A tryptophan sat on a strand of the target, a PepSY domain-containing protein, offering its broad ring to a helical minibinder of 72 residues. Around it lay a sheet that mixed greasy side chains with arginines and small polar groups.

Target sequence: MSAPDLTPDARRPTKPNTPPSTPAEDLGTVTQGRLQDLIRKQVVRSLGSPADLLAIHVRPLWDDRYRVNVVVGKEYTSSKIIQSYFLAADSDGNIIRSSPEVTRLY

Starting binder: SMRRKELEEALLYLAEESPELNEFAKELLKKIPSMTPKQVLKEAKKIRKKSKNNPVIISLVSVIEAYVKEEE

In silico complex, binder last:
Amino acid sequence: MSAPDLTPDARRPTKPNTPPSTPAEDLGTVTQGRLQDLIRKQVVRSLGSPADLLAIHVRPLWDDRYRVNVVVGKEYTSSKIIQSYFLAADSDGNIIRSSPEVTRLY
Amino acid sequence: SMRRKELEEALLYLAEESPELNEFAKELLKKIPSMTPKQVLKEAKKIRKKSKNNPVIISLVSVIEAYVKEEE
Repeated sequence: MSAPDLTPDARRPTKPNTPPSTPAEDLGTVTQGRLQDLIRKQVVRSLGSPADLLAIHVRPLWDDRYRVNVVVGKEYTSSKIIQSYFLAADSDGNIIRSSPEVTRLY
Repeated sequence: SMRRKELEEALLYLAEESPELNEFAKELLKKIPSMTPKQVLKEAKKIRKKSKNNPVIISLVSVIEAYVKEEE
């Protein structure tokens, strides 16, 4: 009789493959992700696009408030944030207020 | 709790962006659970003075000021 395999939990932590099958999660997550993409595009449209733009990170804070970081660089290990905004946006992604104000710099 | 979580996210960004303030931000993160919102704001303003041209810090202070003012 071979010993039972003691790795089922370790191999089972394929927790990475969480299926996005719950409709409630799907609706909430997809809607927020699309809104964040809209906000990102509005920021780029207003600010311009730096030559070495690596990413624009939109993080929800509370209510309709977001923190937006404009990241430049060749790689994330050598990247830096050149602009950062605290802003409010409506459900269509329009920027209502921003601190500092988003102005064209690129 | 929610206000604390939002501040913690901002400090994690600061720690990643400012090597000179990395240790300070990490120490502040340890203390936040026992701090009032006014104490948090005071510490954020100290960080801003140490990193005067860092846009992450400028927007971070704005988040914290709004957080303290709105209480939501």

At the start, the binder's fourth helix lay across the target's L61, W62, R67, F86 and the stretch from I81 to Y85, while its first helix reached R59, L61, W62 and I81. Every structure and binding effect here came from a prediction model, so each is presumably a reasonable guess, but none was measured.

## Trial 1: E72→W

The first mutation, E72→W, fell on the binder's last residue, which had no lasting contact with the target. Computed binding went up, and this became the current lead. The tryptophan found no steady partner either, but the pose shifted. The binder's L14 and E17 settled against the target's R67, and Y13 gained a backbone hydrogen bond with the target's R59, while E6 and P55 lost contacts. The benefit may have come from that reseating.

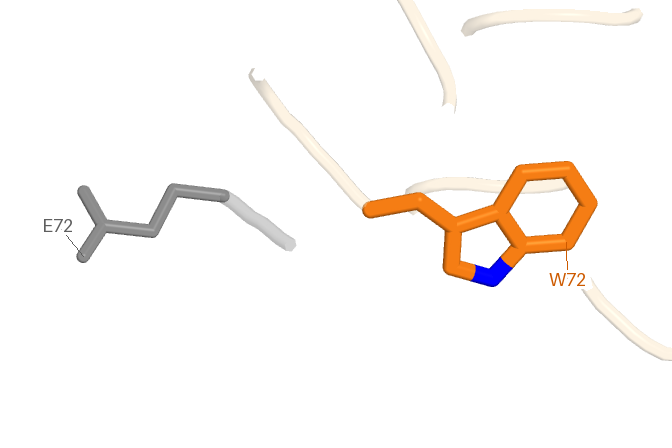
E72→W, with the old binder laid onto the new pose and no target residue near enough to draw; close-ups show old side chains in gray, new ones in orange and target residues in blue. The close-ups each come from a single predicted structure, whose polar contacts are dashed; the text follows the consensus of the predictions, so the two can differ.

## Trial 2: E71→M

Next door, E71→M removed a fourth-helix glutamate that sat near a like charge, the target's D63. Predicted binding was sharply reduced, and the variant could not be placed reliably. Relieving repulsion would normally help, so the contacts did not explain this.

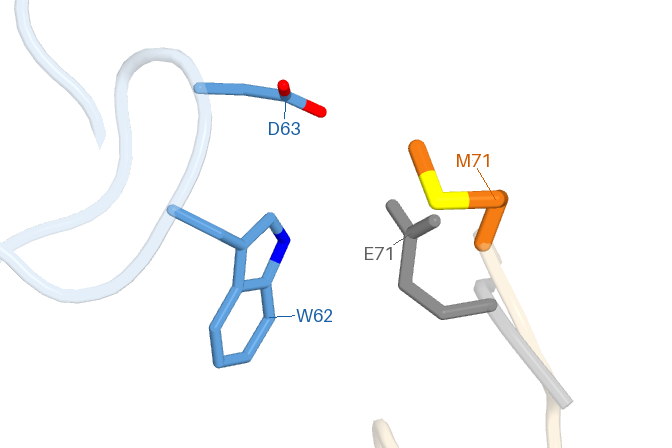
E71→M laid onto the earlier pose, beside the target's W62 and D63.

## Trial 3: V63→N

The binder's V63 nestled among the target's L61, W62 and F86. The mutation V63→N was strongly disfavored by the calculation, leaving no trustworthy complex. Asparagine is close to valine in size, but its amide needs hydrogen-bond partners, which this greasy patch probably could not supply.

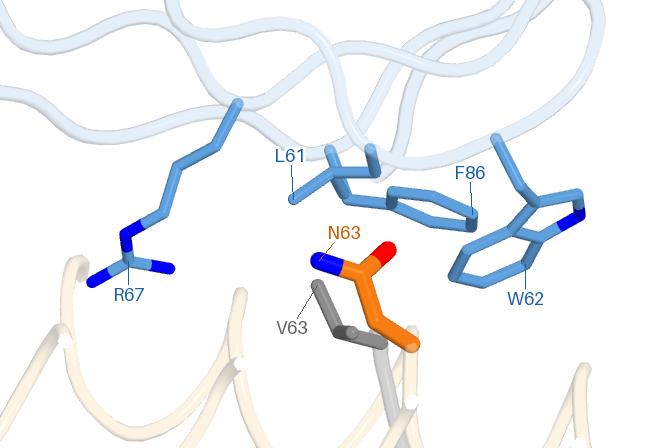
V63→N laid onto the earlier pose, among the target's L61, W62, R67 and F86.

## Trial 4: N22→R

N22→R changed a second-helix residue that stood clear of the target. Computed binding went far down, and the docking became uncertain. No contact accounted for this, though an effect on the binder's own fold was possible.

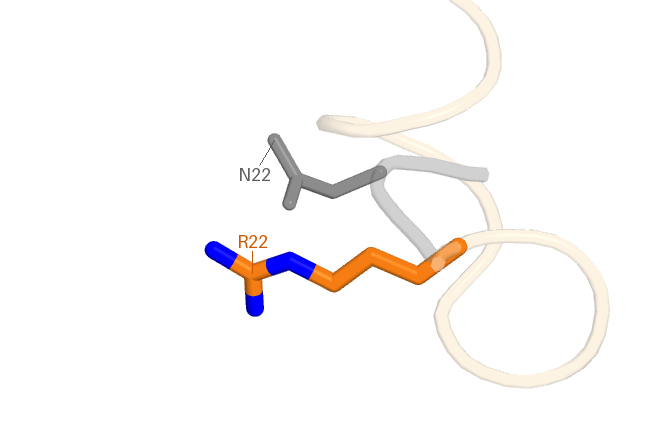
N22→R laid onto the earlier pose, with no target residue near enough to draw.

## Trial 5: L14→V + S59→Y + E71→K

Three mutations came together in L14→V + S59→Y + E71→K. The leucine had touched the target's R59, L61 and R67. The serine had lain against the target's S84 and Y85, hydrogen bonding to R67, S84 and the Y85 backbone, and the glutamate had been near its D63.

The set was expected to reduce affinity greatly, and no dependable pose emerged. A tyrosine may have overfilled the serine's niche, but the blame could not be divided.

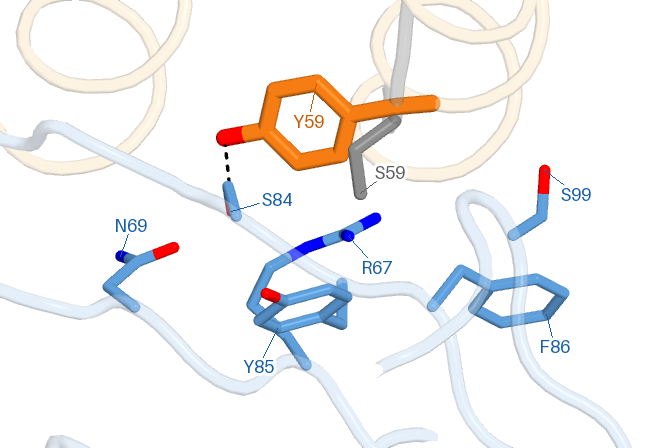
S59→Y with the target's R67, N69, S84, Y85, F86 and S99.

## Trial 6: S59→T + L60→A + A66→G

S59→T + L60→A + A66→G altered the fourth helix at that same serine, at a leucine grazing the target's R67, and at an alanine resting on its W62 and F86. The calculation heavily disfavored the combination and gave no clear binding mode. Glycine and threonine both suit helices poorly, and two of the mutations removed nonpolar surface, so several causes were plausible.

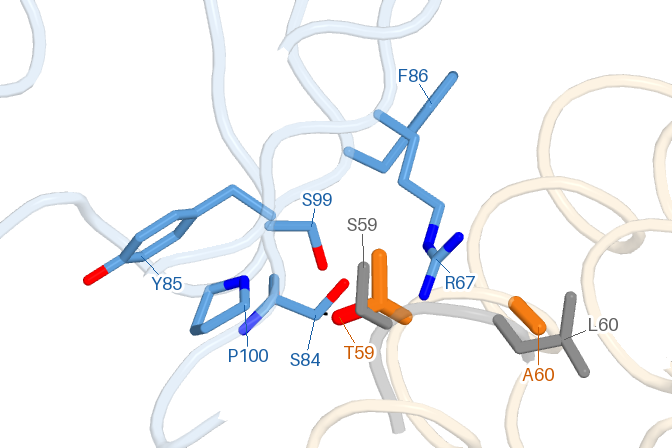
S59→T + L60→A near the target's R67, S84, Y85 and F86.

## Trial 7: E71→I

With E71→I, the glutamate near the target's D63 gave way to a branched hydrophobe. Predicted binding was greatly reduced, again without a credible placement. As with methionine, the glutamate seemed to supply something that its contacts did not reveal.

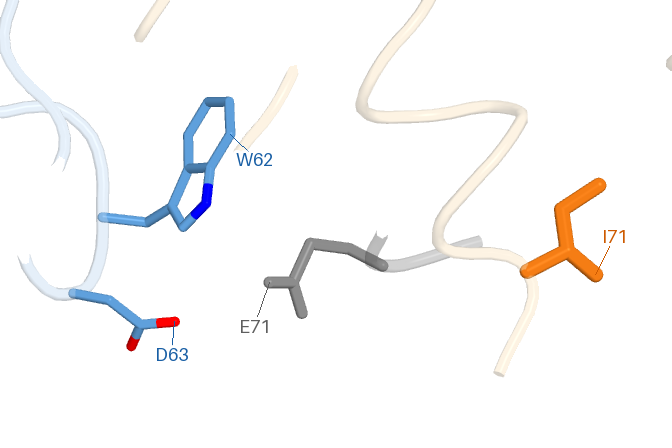
E71→I laid onto the earlier pose, beside the target's W62 and D63.

## Trial 8: E17→D

E17→D shortened a first-helix acid that formed salt bridges with the target's R59 and R67 and a hydrogen bond with its N69. Computed binding went down. The aspartate only brushed the target's N69 and I81, and the salt bridges were gone. The binder's Y13, V56 and S59 also lost hydrogen bonds to those arginines. Charge alone was apparently insufficient without glutamate's extra reach.

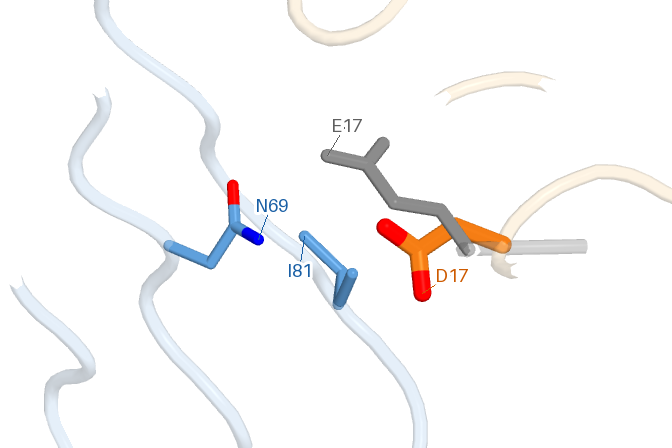
E17→D with the target's N69 and I81, the old binder laid onto the new pose.

## Trial 9: A66→Q

The binder's A66 rested against the target's W62 and F86. Replacing it, in A66→Q, was expected to reduce affinity severely, and the model could not settle on a complex. A long polar side chain probably fitted badly where a methyl group had met the aromatic rings.

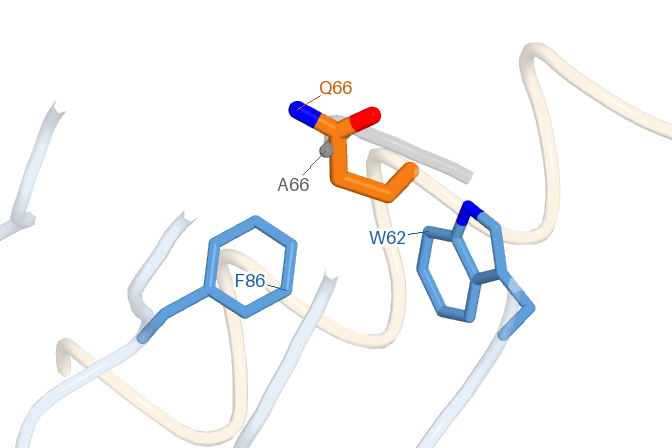
A66→Q facing the target's W62 and F86.

## Trial 10: E6→Q + A10→V + N53→D

E6→Q + A10→V + N53→D changed two first-helix positions and one in a loop, none in steady contact with the target in the current lead. Predicted binding was greatly improved, and all three were carried forward.

V10 lightly touched the target's L61, while Q6 and D53 stayed free. Elsewhere, the binder's E70 gained a hydrogen bond to the target's W62. Valine may have extended the hydrophobic contact, but no variant isolated it, and these modest changes hardly explained so large a gain.

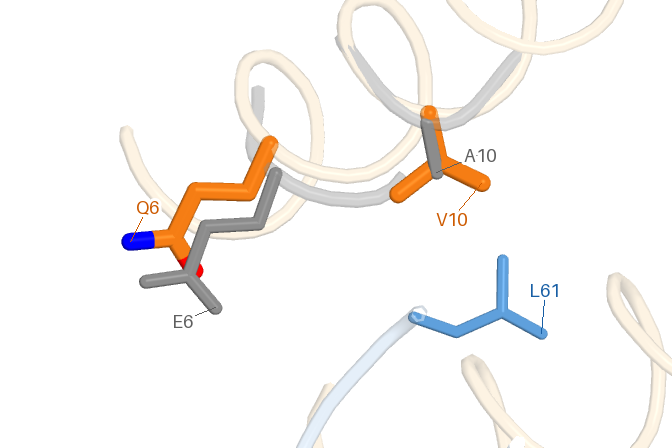
A10→V and E6→Q with the target's L61.

## Trial 11: L14→M

L14→M exchanged the leucine lying against the target's L61 and R67 for a more flexible hydrophobe. Computed binding went steeply down. Methionine kept both partners, but the binder's Y13 lost its hydrogen bond to the target's P60 backbone, and E17 lost its packing against the target's R59. Leucine's shape may have helped to position those neighbors.

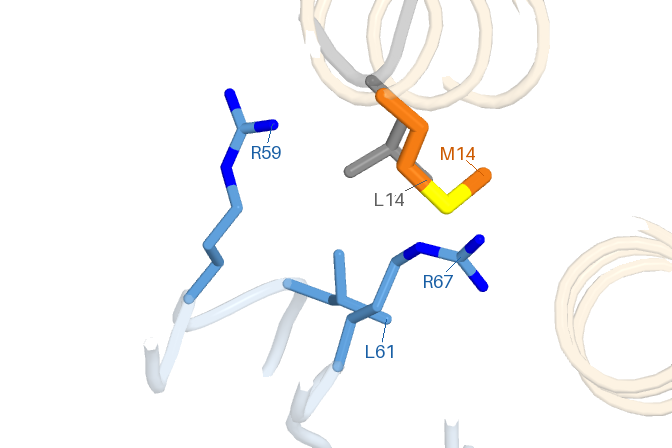
L14→M with the target's R59, L61 and R67.

## Trial 12: Y13→V

The binder's Y13 lay along the target's R59 and L61, with a backbone hydrogen bond to R59 and another bond to the P60 backbone. Y13→V was disfavored by the calculation. Valine kept only the packing on R59, and the binder's L14, E17 and E70 each lost an interaction. A short side chain without a hydroxyl presumably could not span this stretch of strand.

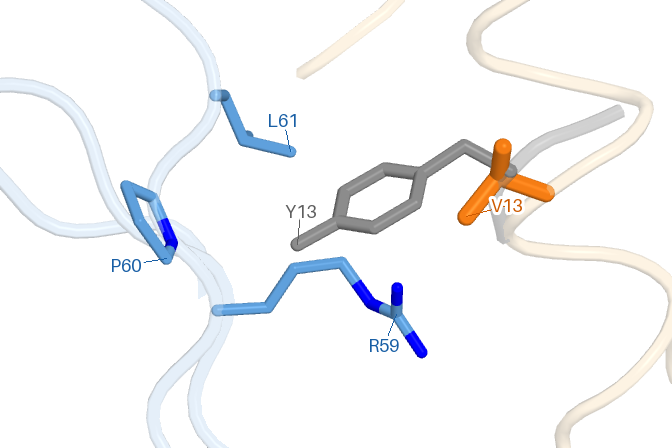
Y13→V beside the target's R59, P60 and L61.

## Trial 13: L14→Q

L14→Q put a polar residue in place of the leucine touching the target's L61 and R67. Predicted binding was much reduced. Glutamine lay against R67 and hydrogen bonded to it but left L61, and the binder's Y13 again lost its bond to the target's P60. Since methionine had also fared badly, the position seemed to need leucine's particular fit as well as its greasiness.

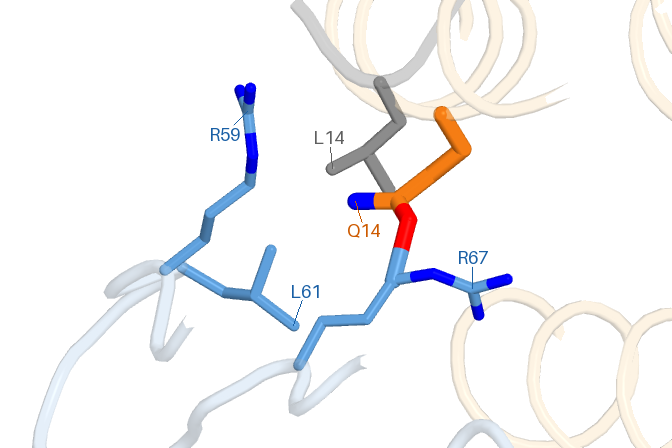
L14→Q with the target's R59, L61 and R67.

## Trial 14: E17→H + S59→T + Y67→F

E17→H + S59→T + Y67→F replaced the acid bridging the target's R59 and R67, the serine bonded to its R67 and S84, and a tyrosine leaning on its W62. Together they were expected to reduce affinity considerably.

Histidine merely skimmed the target's R59. Threonine bonded to S84 and reached F86 but lost R67, while phenylalanine stayed on W62. The lost links to the arginines were a likely cause, though the mutations were not tested separately.

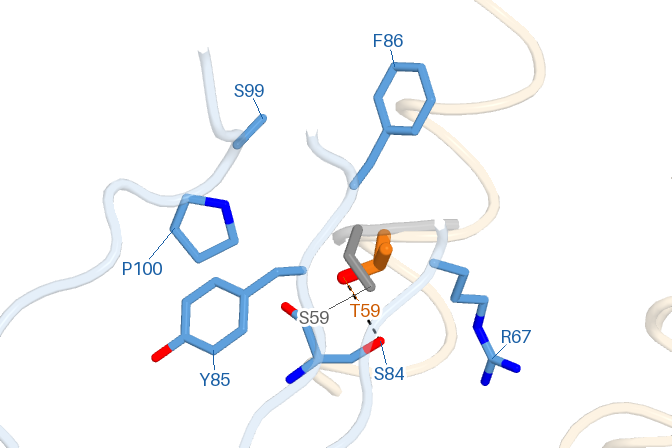
S59→T with the target's R67, S84, Y85 and F86.

## Trial 15: E9→L

E9→L changed a first-helix glutamate with no stable partner on the target. The calculation favored it, and the variant became the current lead. Leucine made no steady contact either. Indeed, the binder's Y13 lost its backbone bond with the target's R59, and A66 and E70 lost interactions with the target's W62. The contacts therefore offered no explanation, although leucine may have steadied the helix.

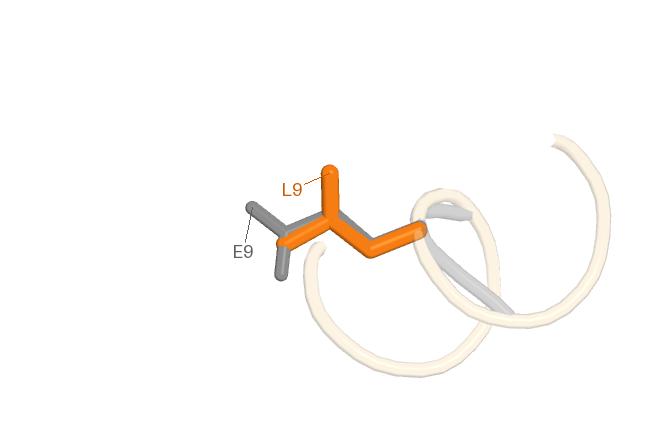
E9→L, with no target residue near enough to draw.

## Trial 16: P55→A

In the fourth helix, P55→A removed a proline that just reached the target's I82 and S84. Computed binding went down. Alanine rested on the target's Q83, and the binder's Y13 regained its backbone bond with the target's R59. Nothing there suggested a loss, so proline's rigidity may have mattered more than its contacts.

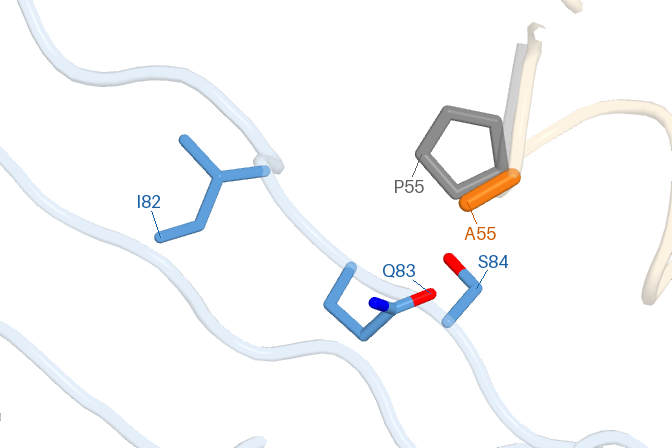
P55→A near the target's I82, Q83 and S84.

## Trial 17: S59→N

S59→N enlarged the serine that hydrogen bonded to the target's R67 and S84 and lay against its S84 and Y85. Predicted binding was drastically reduced. Asparagine was well connected, bonding to R67 and to the backbones of S84 and S99, and touching F86. However, the binder's S62 lost its own hold on the target's F86 and S99. The larger residue probably crowded a space sized for serine, consistent with the earlier combinations containing tyrosine or threonine.

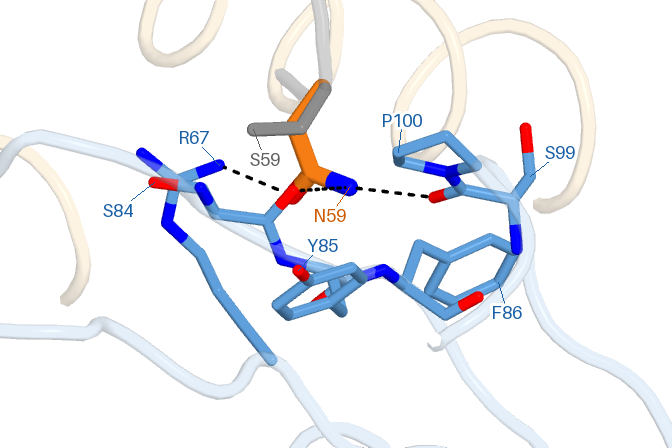
S59→N with the target's R67, S84, Y85, F86 and S99, the old binder laid onto the new pose.

## Trial 18: E17→K + L60→I + E71→V

E17→K + L60→I + E71→V changed the acid paired with the target's R59 and R67, the leucine at the fringe of its R67, and the glutamate near its D63, which now also touched W62. The trio was strongly disfavored by the calculation, and its pose was unreliable. Lysine would be repelled by the arginines, but replacing E71 had been damaging by itself in earlier trials, so either could have contributed.

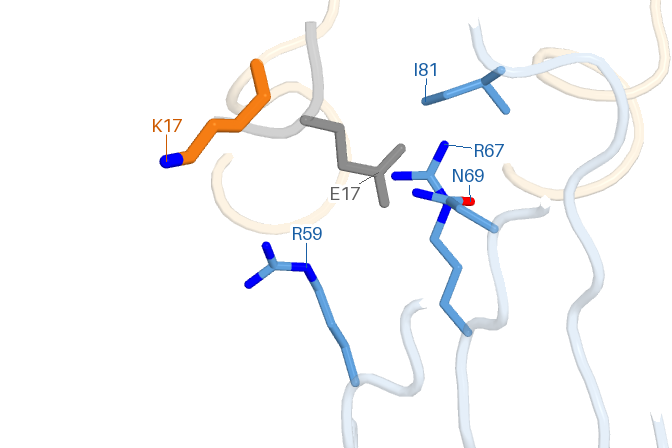
E17→K with the target's R59, R67, N69 and I81.

## Trial 19: L14→M + S59→N + A66→I

L14→M + S59→N + A66→I replaced the leucine on the target's L61 and R67, the serine bonded to its R67 and S84, and the alanine on its F86. Computed binding went far down.

Methionine kept only R67, asparagine bonded to R67 and the S99 backbone, and isoleucine stayed on F86. The binder's E16 gained a salt bridge to the target's R59, but Y13 lost its bond to the target's P60 and S62 slipped off its F86. These losses echoed the single methionine and asparagine mutations, leaving isoleucine's effect unknown.

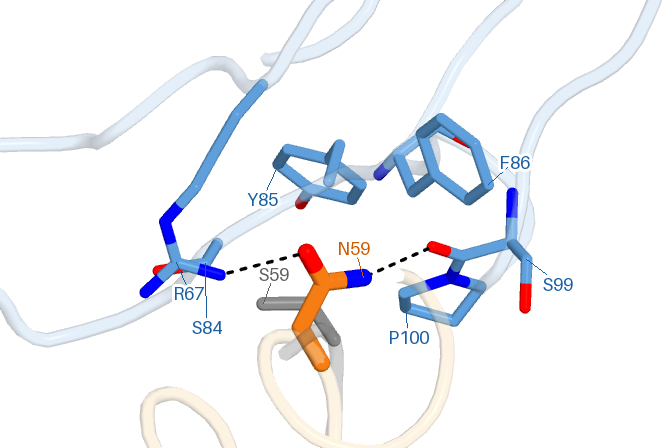
S59→N with the target's R67, S84, Y85, F86 and S99.

## The final design

The best design came from trial 15 and carried E6→Q + E9→L + A10→V + N53→D + E72→W. Its predicted binding was greatly improved over the start, and its interface was modelled with confidence.

Final binder: SMRRKQLELVLLYLAEESPELNEFAKELLKKIPSMTPKQVLKEAKKIRKKSKDNPVIISLVSVIEAYVKEEW

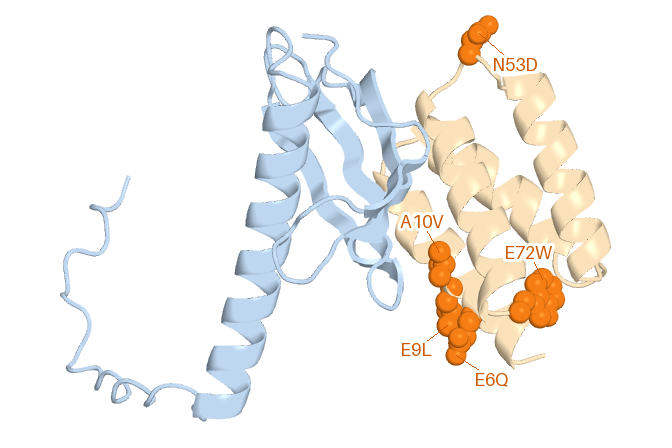
The final complex, with the target in pale blue, the binder in pale orange and the side chains that differ from the start as orange spheres.

## What the target wanted

On the first helix, the predictions favored tyrosine at 13 along the target's R59, P60 and L61, leucine at 14 against its L61 and R67, and a full-length glutamate at 17 to reach both arginines and N69.

On the fourth helix, they favored a small serine at 59 beside the target's R67 and S84, nonpolar valine at 63 among its L61, W62 and F86, and compact alanine at 66 against its F86. The binder's V56, S62, Y67 and E70 completed the modelled interface, meeting the target's R67 and I81, F86 and S99, W62, and R65 respectively, though none was varied alone.

The calculation argued against polar side chains at binder positions 14, 63 and 66, extra bulk at 59, and shorter residues at 13 and 17. It also preferred keeping N22, P55 and E71, for reasons the contacts left unclear. The predicted gains all came from positions outside the main contacts, with the central side chains left as they were.